A nanobody against the delta subunit of formate dehydrogenase

A helical phenylalanine, followed directly by a loop tryptophan, marks the site considered here on formate dehydrogenase subunit delta from Halomonadaceae. The structures are computed, and every change in binding is a prediction rather than a measurement.

Target sequence: MALQQDEHLVRMVNQIAANLGGGRDEVQAVESIRNHVEKFWARSMKQRLIASLAKDDNELAPLARLATQQLAERQAQKER

Starting nanobody: EVQLVESGGGLVQAGGSLRLSCVASGIIVRNNALAWYRQPPGNERDWVATIFPEMTMYADSVKGRFTVSRDNAKNTLYLQMNSLEPEDTATYYCWDYINPIWGQGTLVTVSS

The two are predicted to dock like this:
């Protein structure tokens, strides 16, 4: 199901956020998570993660959500 | 400490097949999201595939030709490469999304 694929991506970015967010300033943590996803995730995975922001029941953790929102904004700027 | 050790690369003719192995320590292959990447000579690293516990995603350029699998008993990830083409020539890396450390990779050269 399409939900299974998106669910795995959300869980993975939440795990990344847990690893990168501890003991850091929130701005630095969000940027580190966003940079990790931009640098290491395939375009199709980034696009699906960004699309999850529109889902009412997304399970994005707070820092991962902020990082994904930054990613979405940067992607939108590049496409214009 | 996480270590990923790639092996199985070599020289193969176009149209041939090769299976790469990635032996992991410090993580459990069954439970983690892992990837195969490749770096063609003189070029940037390209994504090949990602395996999750219950599904796999592939780059369009390898769909139908490459298959990722794992052997949980050996804590090993595999990349089966069929119908190889010269543009598949690259150093291949396995990679962990949670602990993003690159190993030495294994070189695949596809001739002709």
């Amino acid at each position: 199901m399409a939900l299974q694929q998106d669910e795995h991506l959300v869980r993975m970015v939440n795990q990344i956020a847990a690893n990168l967010g501890g003991g850091r300033d929130e701005v630095q943590a969000v940027e580190s998570i966003r940079n990790h996803v931009e640098k290491f995730w395939a375009r199709s995975m980034k696009q699906r993660l960004i699309a999850s922001l529109a889902k009412d029941d997304n399970e994005l953790a707070p820092l991962a959500r902020l990082a994904t929102q930054q990613l979405a904004e940067r992607q939108a700027q590049k496409e214009r | 400490e996480v270590q990923l050790v790639e092996s199985g690369g070599g020289l193969v003719q176009a149209g041939g097949s090769l299976r790469l192995s990635c032996v992991a320590s410090g993580i459990i292959v069954r439970n983690n999201a892992l990837a195969w990447y490749r770096q063609p000579p003189g070029n940037e690293r390209d994504w090949v595939a990602t395996i999750f516990p219950e599904m796999t995603m592939y780059a369009d350029s390898v769909k139908g030709r490459f298959t990722v699998s794992r052997d949980n008993a050996k804590n090993t990830l595999y990349l089966q490469m069929n119908s190889l083409e010269p543009e598949d020539t690259a150093t291949y890396y396995c990679w962990d999304y949670i602990n993003p450390i690159w190993g030495q990779g294994t070189l695949v050269t596809v001739s002709s």

Numbering runs sequentially along each chain, not by an antibody scheme. The target's phenylalanine, F40, meets the nanobody's W95 and W102, and its backbone forms a hydrogen bond with framework Y37. The nanobody's CDR2 covers target Q5, H8, L9, M12 and M45, while CDR3 spans from M12 and Q15 to H36 and M45. Each variant is compared with the template, the best design so far, from which it is made.

The first variant carries T50E, M55L and P100L, and predicted binding is greatly reduced. In the template, these positions touch target M45, Q5 and H8, and H36, respectively. The variant has no reliable pose. A carboxylate beside the nonpolar M45 is plausibly costly, but the mutations cannot be separated.

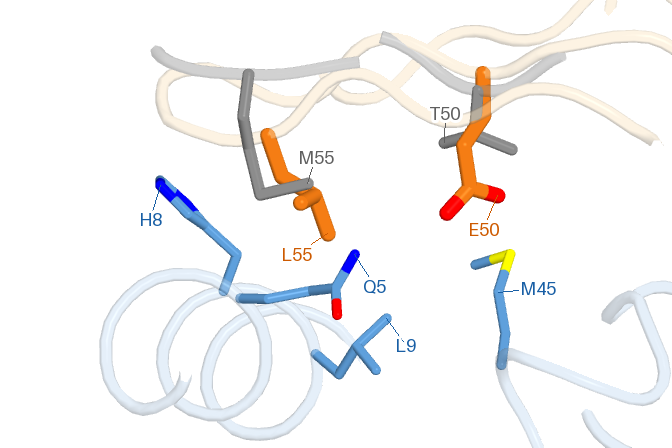
M55L and T50E overlaid on the template's pose, with old side chains gray, new ones orange and target Q5, H8, L9 and M45 blue. Dashes in these pictures mark polar contacts in a single prediction; only those that persist from model to model count as bonds in the text.

With M55H, Y97L and P100M, predicted binding is again sharply reduced. Y97 of CDR3 normally lies against target M12, W41 and M45, with a backbone hydrogen bond to H36. Leucine may be too small to span this patch, although the variant cannot be placed well enough to tell.

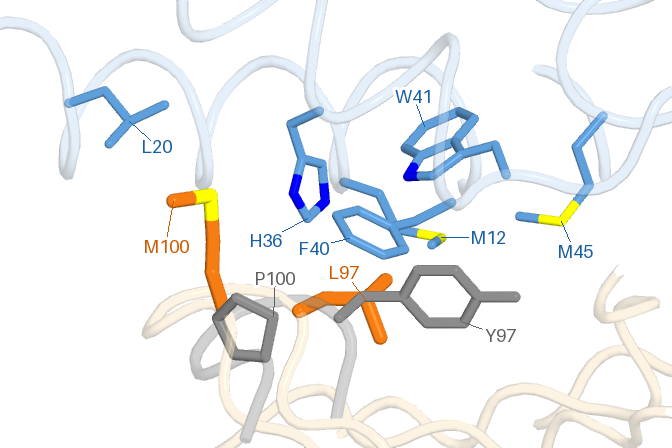
Y97L and P100M among target M12, H36, F40, W41 and M45.

Pairing A33K with Y97F strongly reduces predicted binding. No dependable complex emerges. Phenylalanine keeps the ring of Y97 and loses only its hydroxyl, while lysine puts a long, charged chain where CDR1's A33 meets target M12. Either could be responsible.

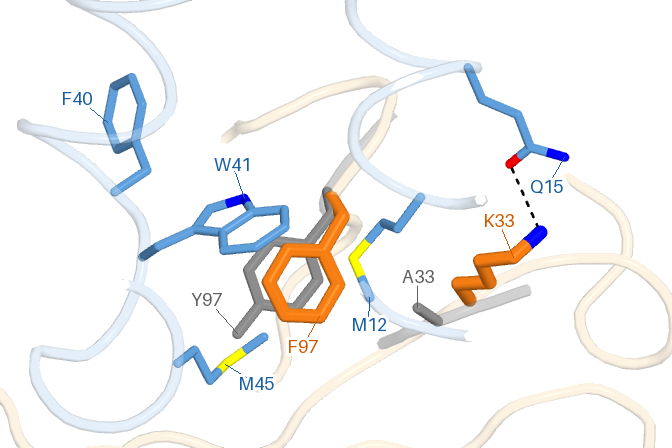
Y97F and A33K near target M12, Q15, F40, W41 and M45.

Next come W95F and I98F, both in CDR3, and predicted binding is greatly improved. The smaller ring at 95 still rests on target F40. Where I98 touched only Q15, F98 reaches M12, Q15 and I16, and its backbone bonds to N19. Broader coverage of this helix is a likely contributor. The variant becomes the template.

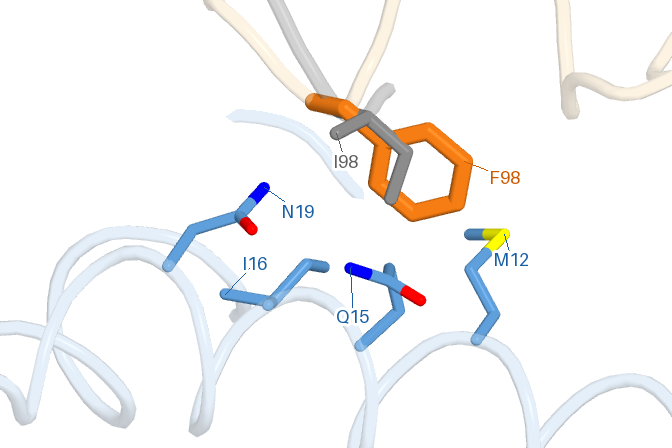
I98F beside target M12, Q15, I16 and N19.

Combining I28T with the reversals F95W and F98I greatly reduces predicted binding. Position 28 makes no lasting contact in either form, and W95 still meets target F40. I98 retains Q15 and I16 but gives up M12 and the bond to N19, which supports the value of the phenylalanine pair.

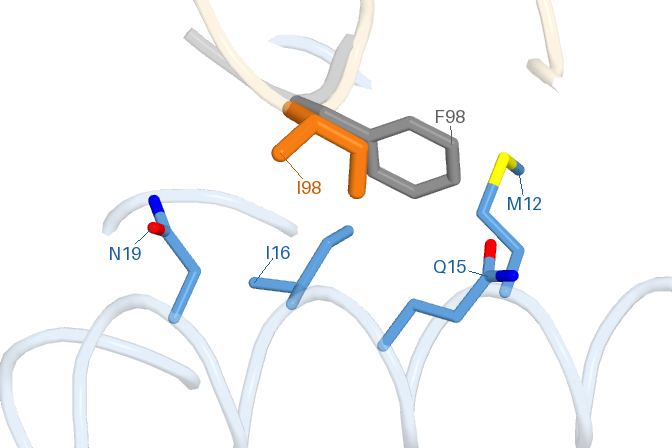
F98I beside target M12, Q15, I16 and N19.

For E54R with F95I, predicted binding is much reduced, and the pose is uncertain. E54 of CDR2 only grazes target H8, whereas F95 lies against F40. Losing that aromatic pairing may matter, as may bringing an arginine near the target's R11.

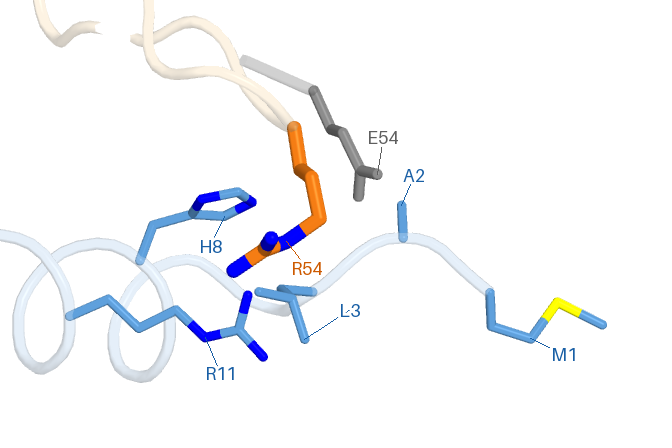
E54R overlaid on the template's pose, near target H8 and R11.

Y97H and F98R together reduce predicted binding severely. Both original rings touch target M12 and its largely nonpolar surroundings. A smaller polar ring and a charged chain probably suit that surface poorly, though no trustworthy structure shows where they go.

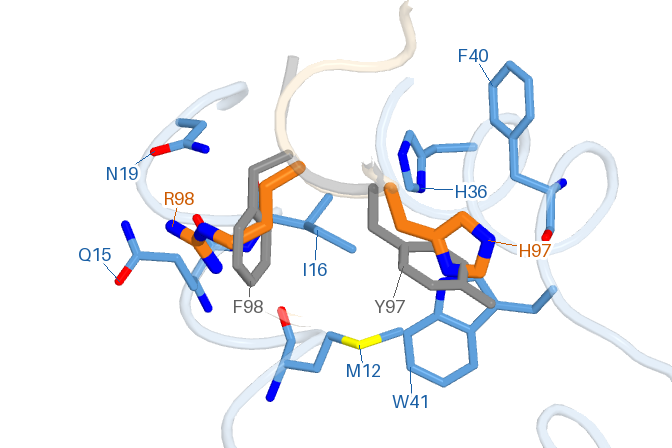
Y97H and F98R on the template's pose, with target M12, Q15, I16, H36 and W41.

A33W with E54V leaves predicted binding essentially unchanged, and the template stays. W33 keeps target M12 and adds R11 and Q15, while V54 merely brushes H8, as glutamate did. The nanobody's M55 gains Q4, and its F98 leans on N19 but loses M12 and I16. The added bulk seems to trade one set of contacts for another.

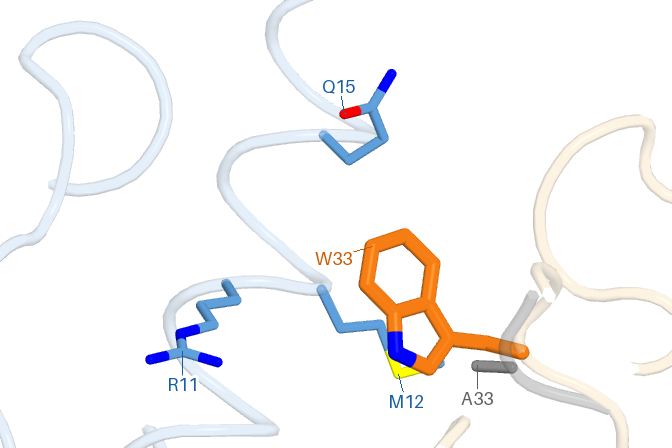
A33W against target R11, M12 and Q15.

When Y97E accompanies P100S, predicted binding is heavily reduced, with no settled pose. Glutamate replaces a ring that touches both target M12 and M45, and serine replaces a proline resting on H36 and F40. Both remove nonpolar surface, and losing proline may also loosen CDR3.

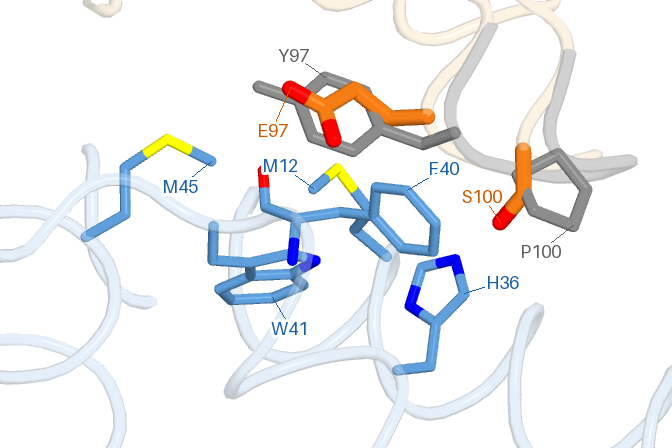
Y97E and P100S on the template's pose, with target M12, H36, F40, W41 and M45.

The variant with V29I and F52L shows improved predicted binding. Position 29 stays off the target. L52 keeps target H8 and M12 but loses L9, while the nanobody's Y97 gains F40. A subtle repacking is possible, but the contacts do not clearly explain the gain. Both mutations enter the template.

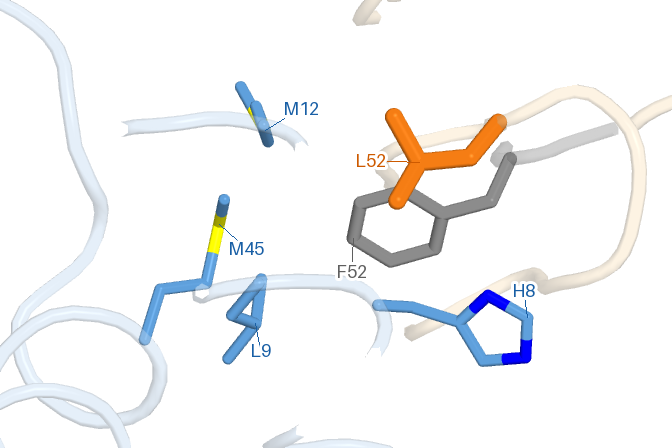
F52L near target H8, L9, M12 and M45.

F95I and F98L leave predicted binding greatly reduced. The template's rings cover target F40 and the M12, Q15 and I16 patch, respectively, and their replacements yield no credible pose. Since both new residues are hydrophobic, ring size or flatness probably matters at one position or both.

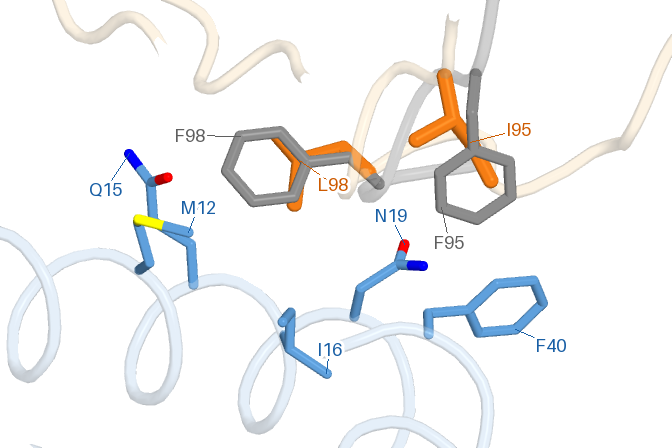
F98L and F95I with target M12, Q15, I16, N19 and F40.

With A33D and F95S, predicted binding is steeply reduced, and the complex is unresolved. Aspartate would bring charge against target M12, and serine could replace little of the ring's contact with F40. Each appears a poor match for its nonpolar partner.

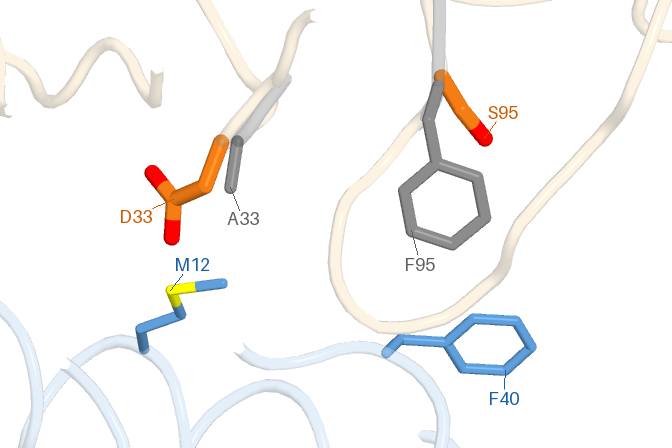
A33D and F95S on the template's pose, beside target M12 and F40.

Two CDR2 mutations, E54Q and M57Q, strongly reduce predicted binding. Q54 preserves the contact with target H8. M57 had lain against L9 and M45, but Q57 only skims S44, M45 and R48, and framework W47 loses M45 too. This suggests weakened hydrophobic packing around M45, though the lost charge at 54 may contribute.

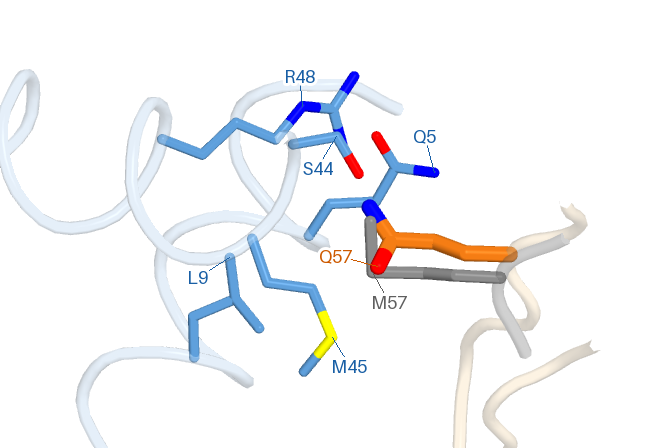
M57Q among target L9, S44, M45 and R48.

After L52N and F95L, predicted binding is far lower. L95 still touches target F40, but N52 leaves H8 and M12 for a hydrogen bond to Q15. The nanobody's T50, M55 and F98 lose M45, Q5 and M12, respectively. The new polar bond apparently cannot repay so much lost packing.

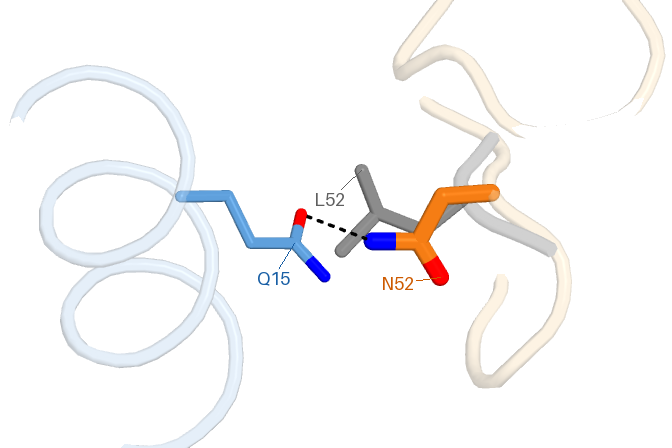
L52N and target Q15, with the template overlaid on the variant's pose.

N32H, P53G and P100M together greatly reduce predicted binding. Positions 32 and 53 have no stable contact before or after, and M100 meets target H36 and F40 as proline did. The backbone bond from Y97 to target H36 disappears, perhaps reflecting altered loop geometry.

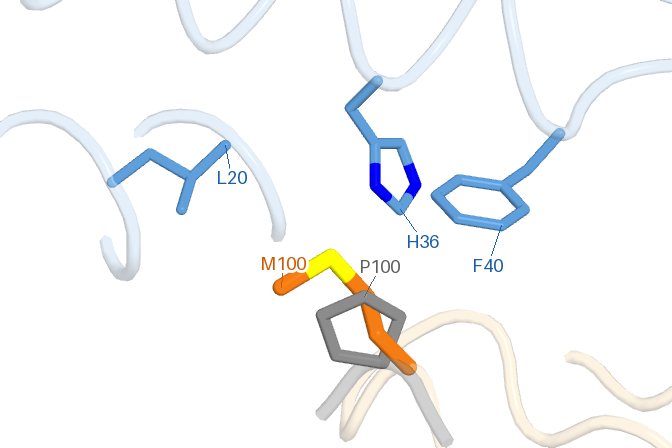
P100M beside target L20, H36 and F40.

When P53G and P100M come with R30E instead, predicted binding is about unchanged, and the template is kept. Positions 30 and 53 stay clear of the target, M100 again covers H36 and F40, and M57 gains target S44. The two shared mutations are therefore tolerated in at least one setting.

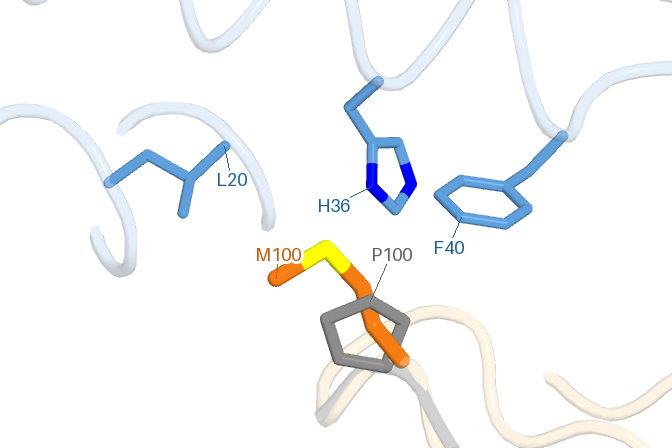
P100M in this variant, with target L20, H36 and F40.

Joining N32H and P53G to the reversal L52F improves predicted binding. H32 makes no steady contact, F52 adds target R11 to H8 and M12, and G53 lightly touches H8. The backbone of the nanobody's T56 gains a hydrogen bond to Q5, and M57 reaches S44. Glycine may let CDR2 settle around the restored ring; since F52L also belonged to an improved variant, context seems decisive. All three mutations pass into the template.

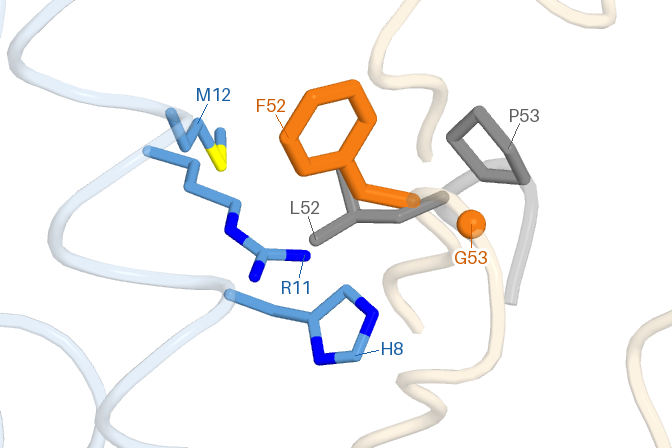
L52F and P53G near target H8, R11 and M12.

With T50F, F52L and G53Q, predicted binding is sharply reduced, and the nanobody shifts. Position 50 moves from target M45 to M12, L52 scarcely reaches M12, and Q53 loses touch with H8. The bond from T56 to target Q5 also breaks. The large ring at 50 may displace CDR2, and losing glycine may hinder its adjustment.

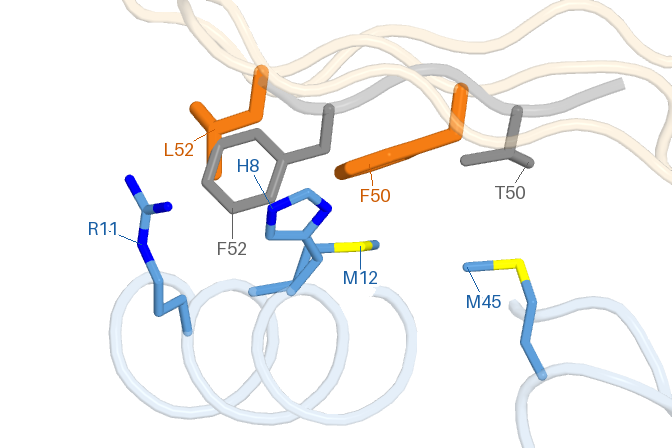
F52L and T50F with target H8, R11, M12 and M45.

F52R with F95D greatly reduces predicted binding and gives no reliable pose. Charges replace the rings that covered target H8, R11 and M12 on one side and F40 on the other. Lost packing is a likely cause, possibly compounded by repulsion from R11.

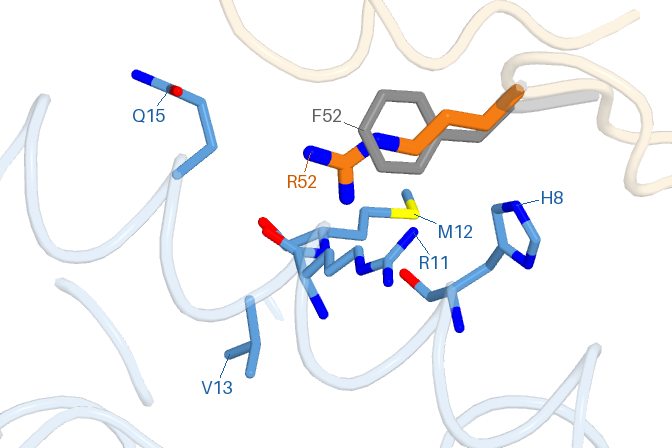
F52R on the template's pose, near target H8, R11, M12 and Q15.

The best design overall carries V29I, N32H, P53G, W95F and I98F, and its predicted binding is greatly improved over the start, with a confidently modelled interface.

Final nanobody: EVQLVESGGGLVQAGGSLRLSCVASGIIIRNHALAWYRQPPGNERDWVATIFGEMTMYADSVKGRFTVSRDNAKNTLYLQMNSLEPEDTATYYCFDYFNPIWGQGTLVTVSS

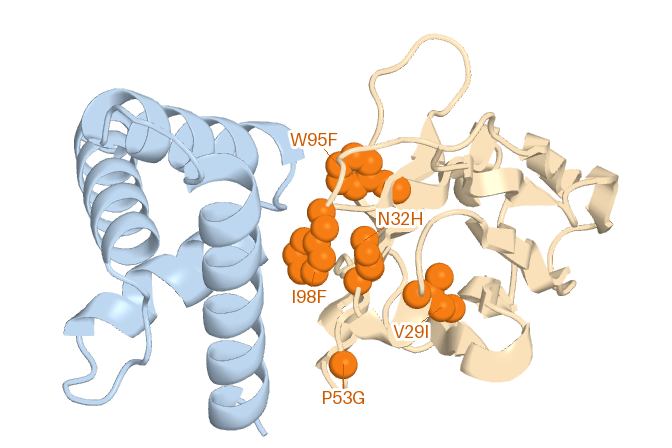
The final complex, with the target pale blue, the nanobody pale orange and side chains that differ from the start as orange spheres.

For this target, the predictions favor a broad, mostly nonpolar surface covering M12, F40 and M45. In CDR3 they favor aromatic rings: F95 against target F40, Y97 across M12, F40, W41 and M45, and F98 along M12, Q15 and I16. Framework W47 and W102 extend that cover. Hydrogen bonds involving backbone atoms link the nanobody's Y37, T56, Y97 and F98 to target F40, Q5, H36 and N19, respectively.

In CDR2, the favored combination is a small threonine at 50, phenylalanine or, in some settings, leucine at 52, and methionine at 57. Position 33 can accommodate alanine or tryptophan, and 100 proline or sometimes methionine. Because mutations always come in groups, these individual preferences remain inferences. The predictions weigh against charges at 33 or 50, polar replacements at 52 or 57, and giving up the six-membered rings at 95, 97 and 98, even for aliphatic hydrophobic side chains.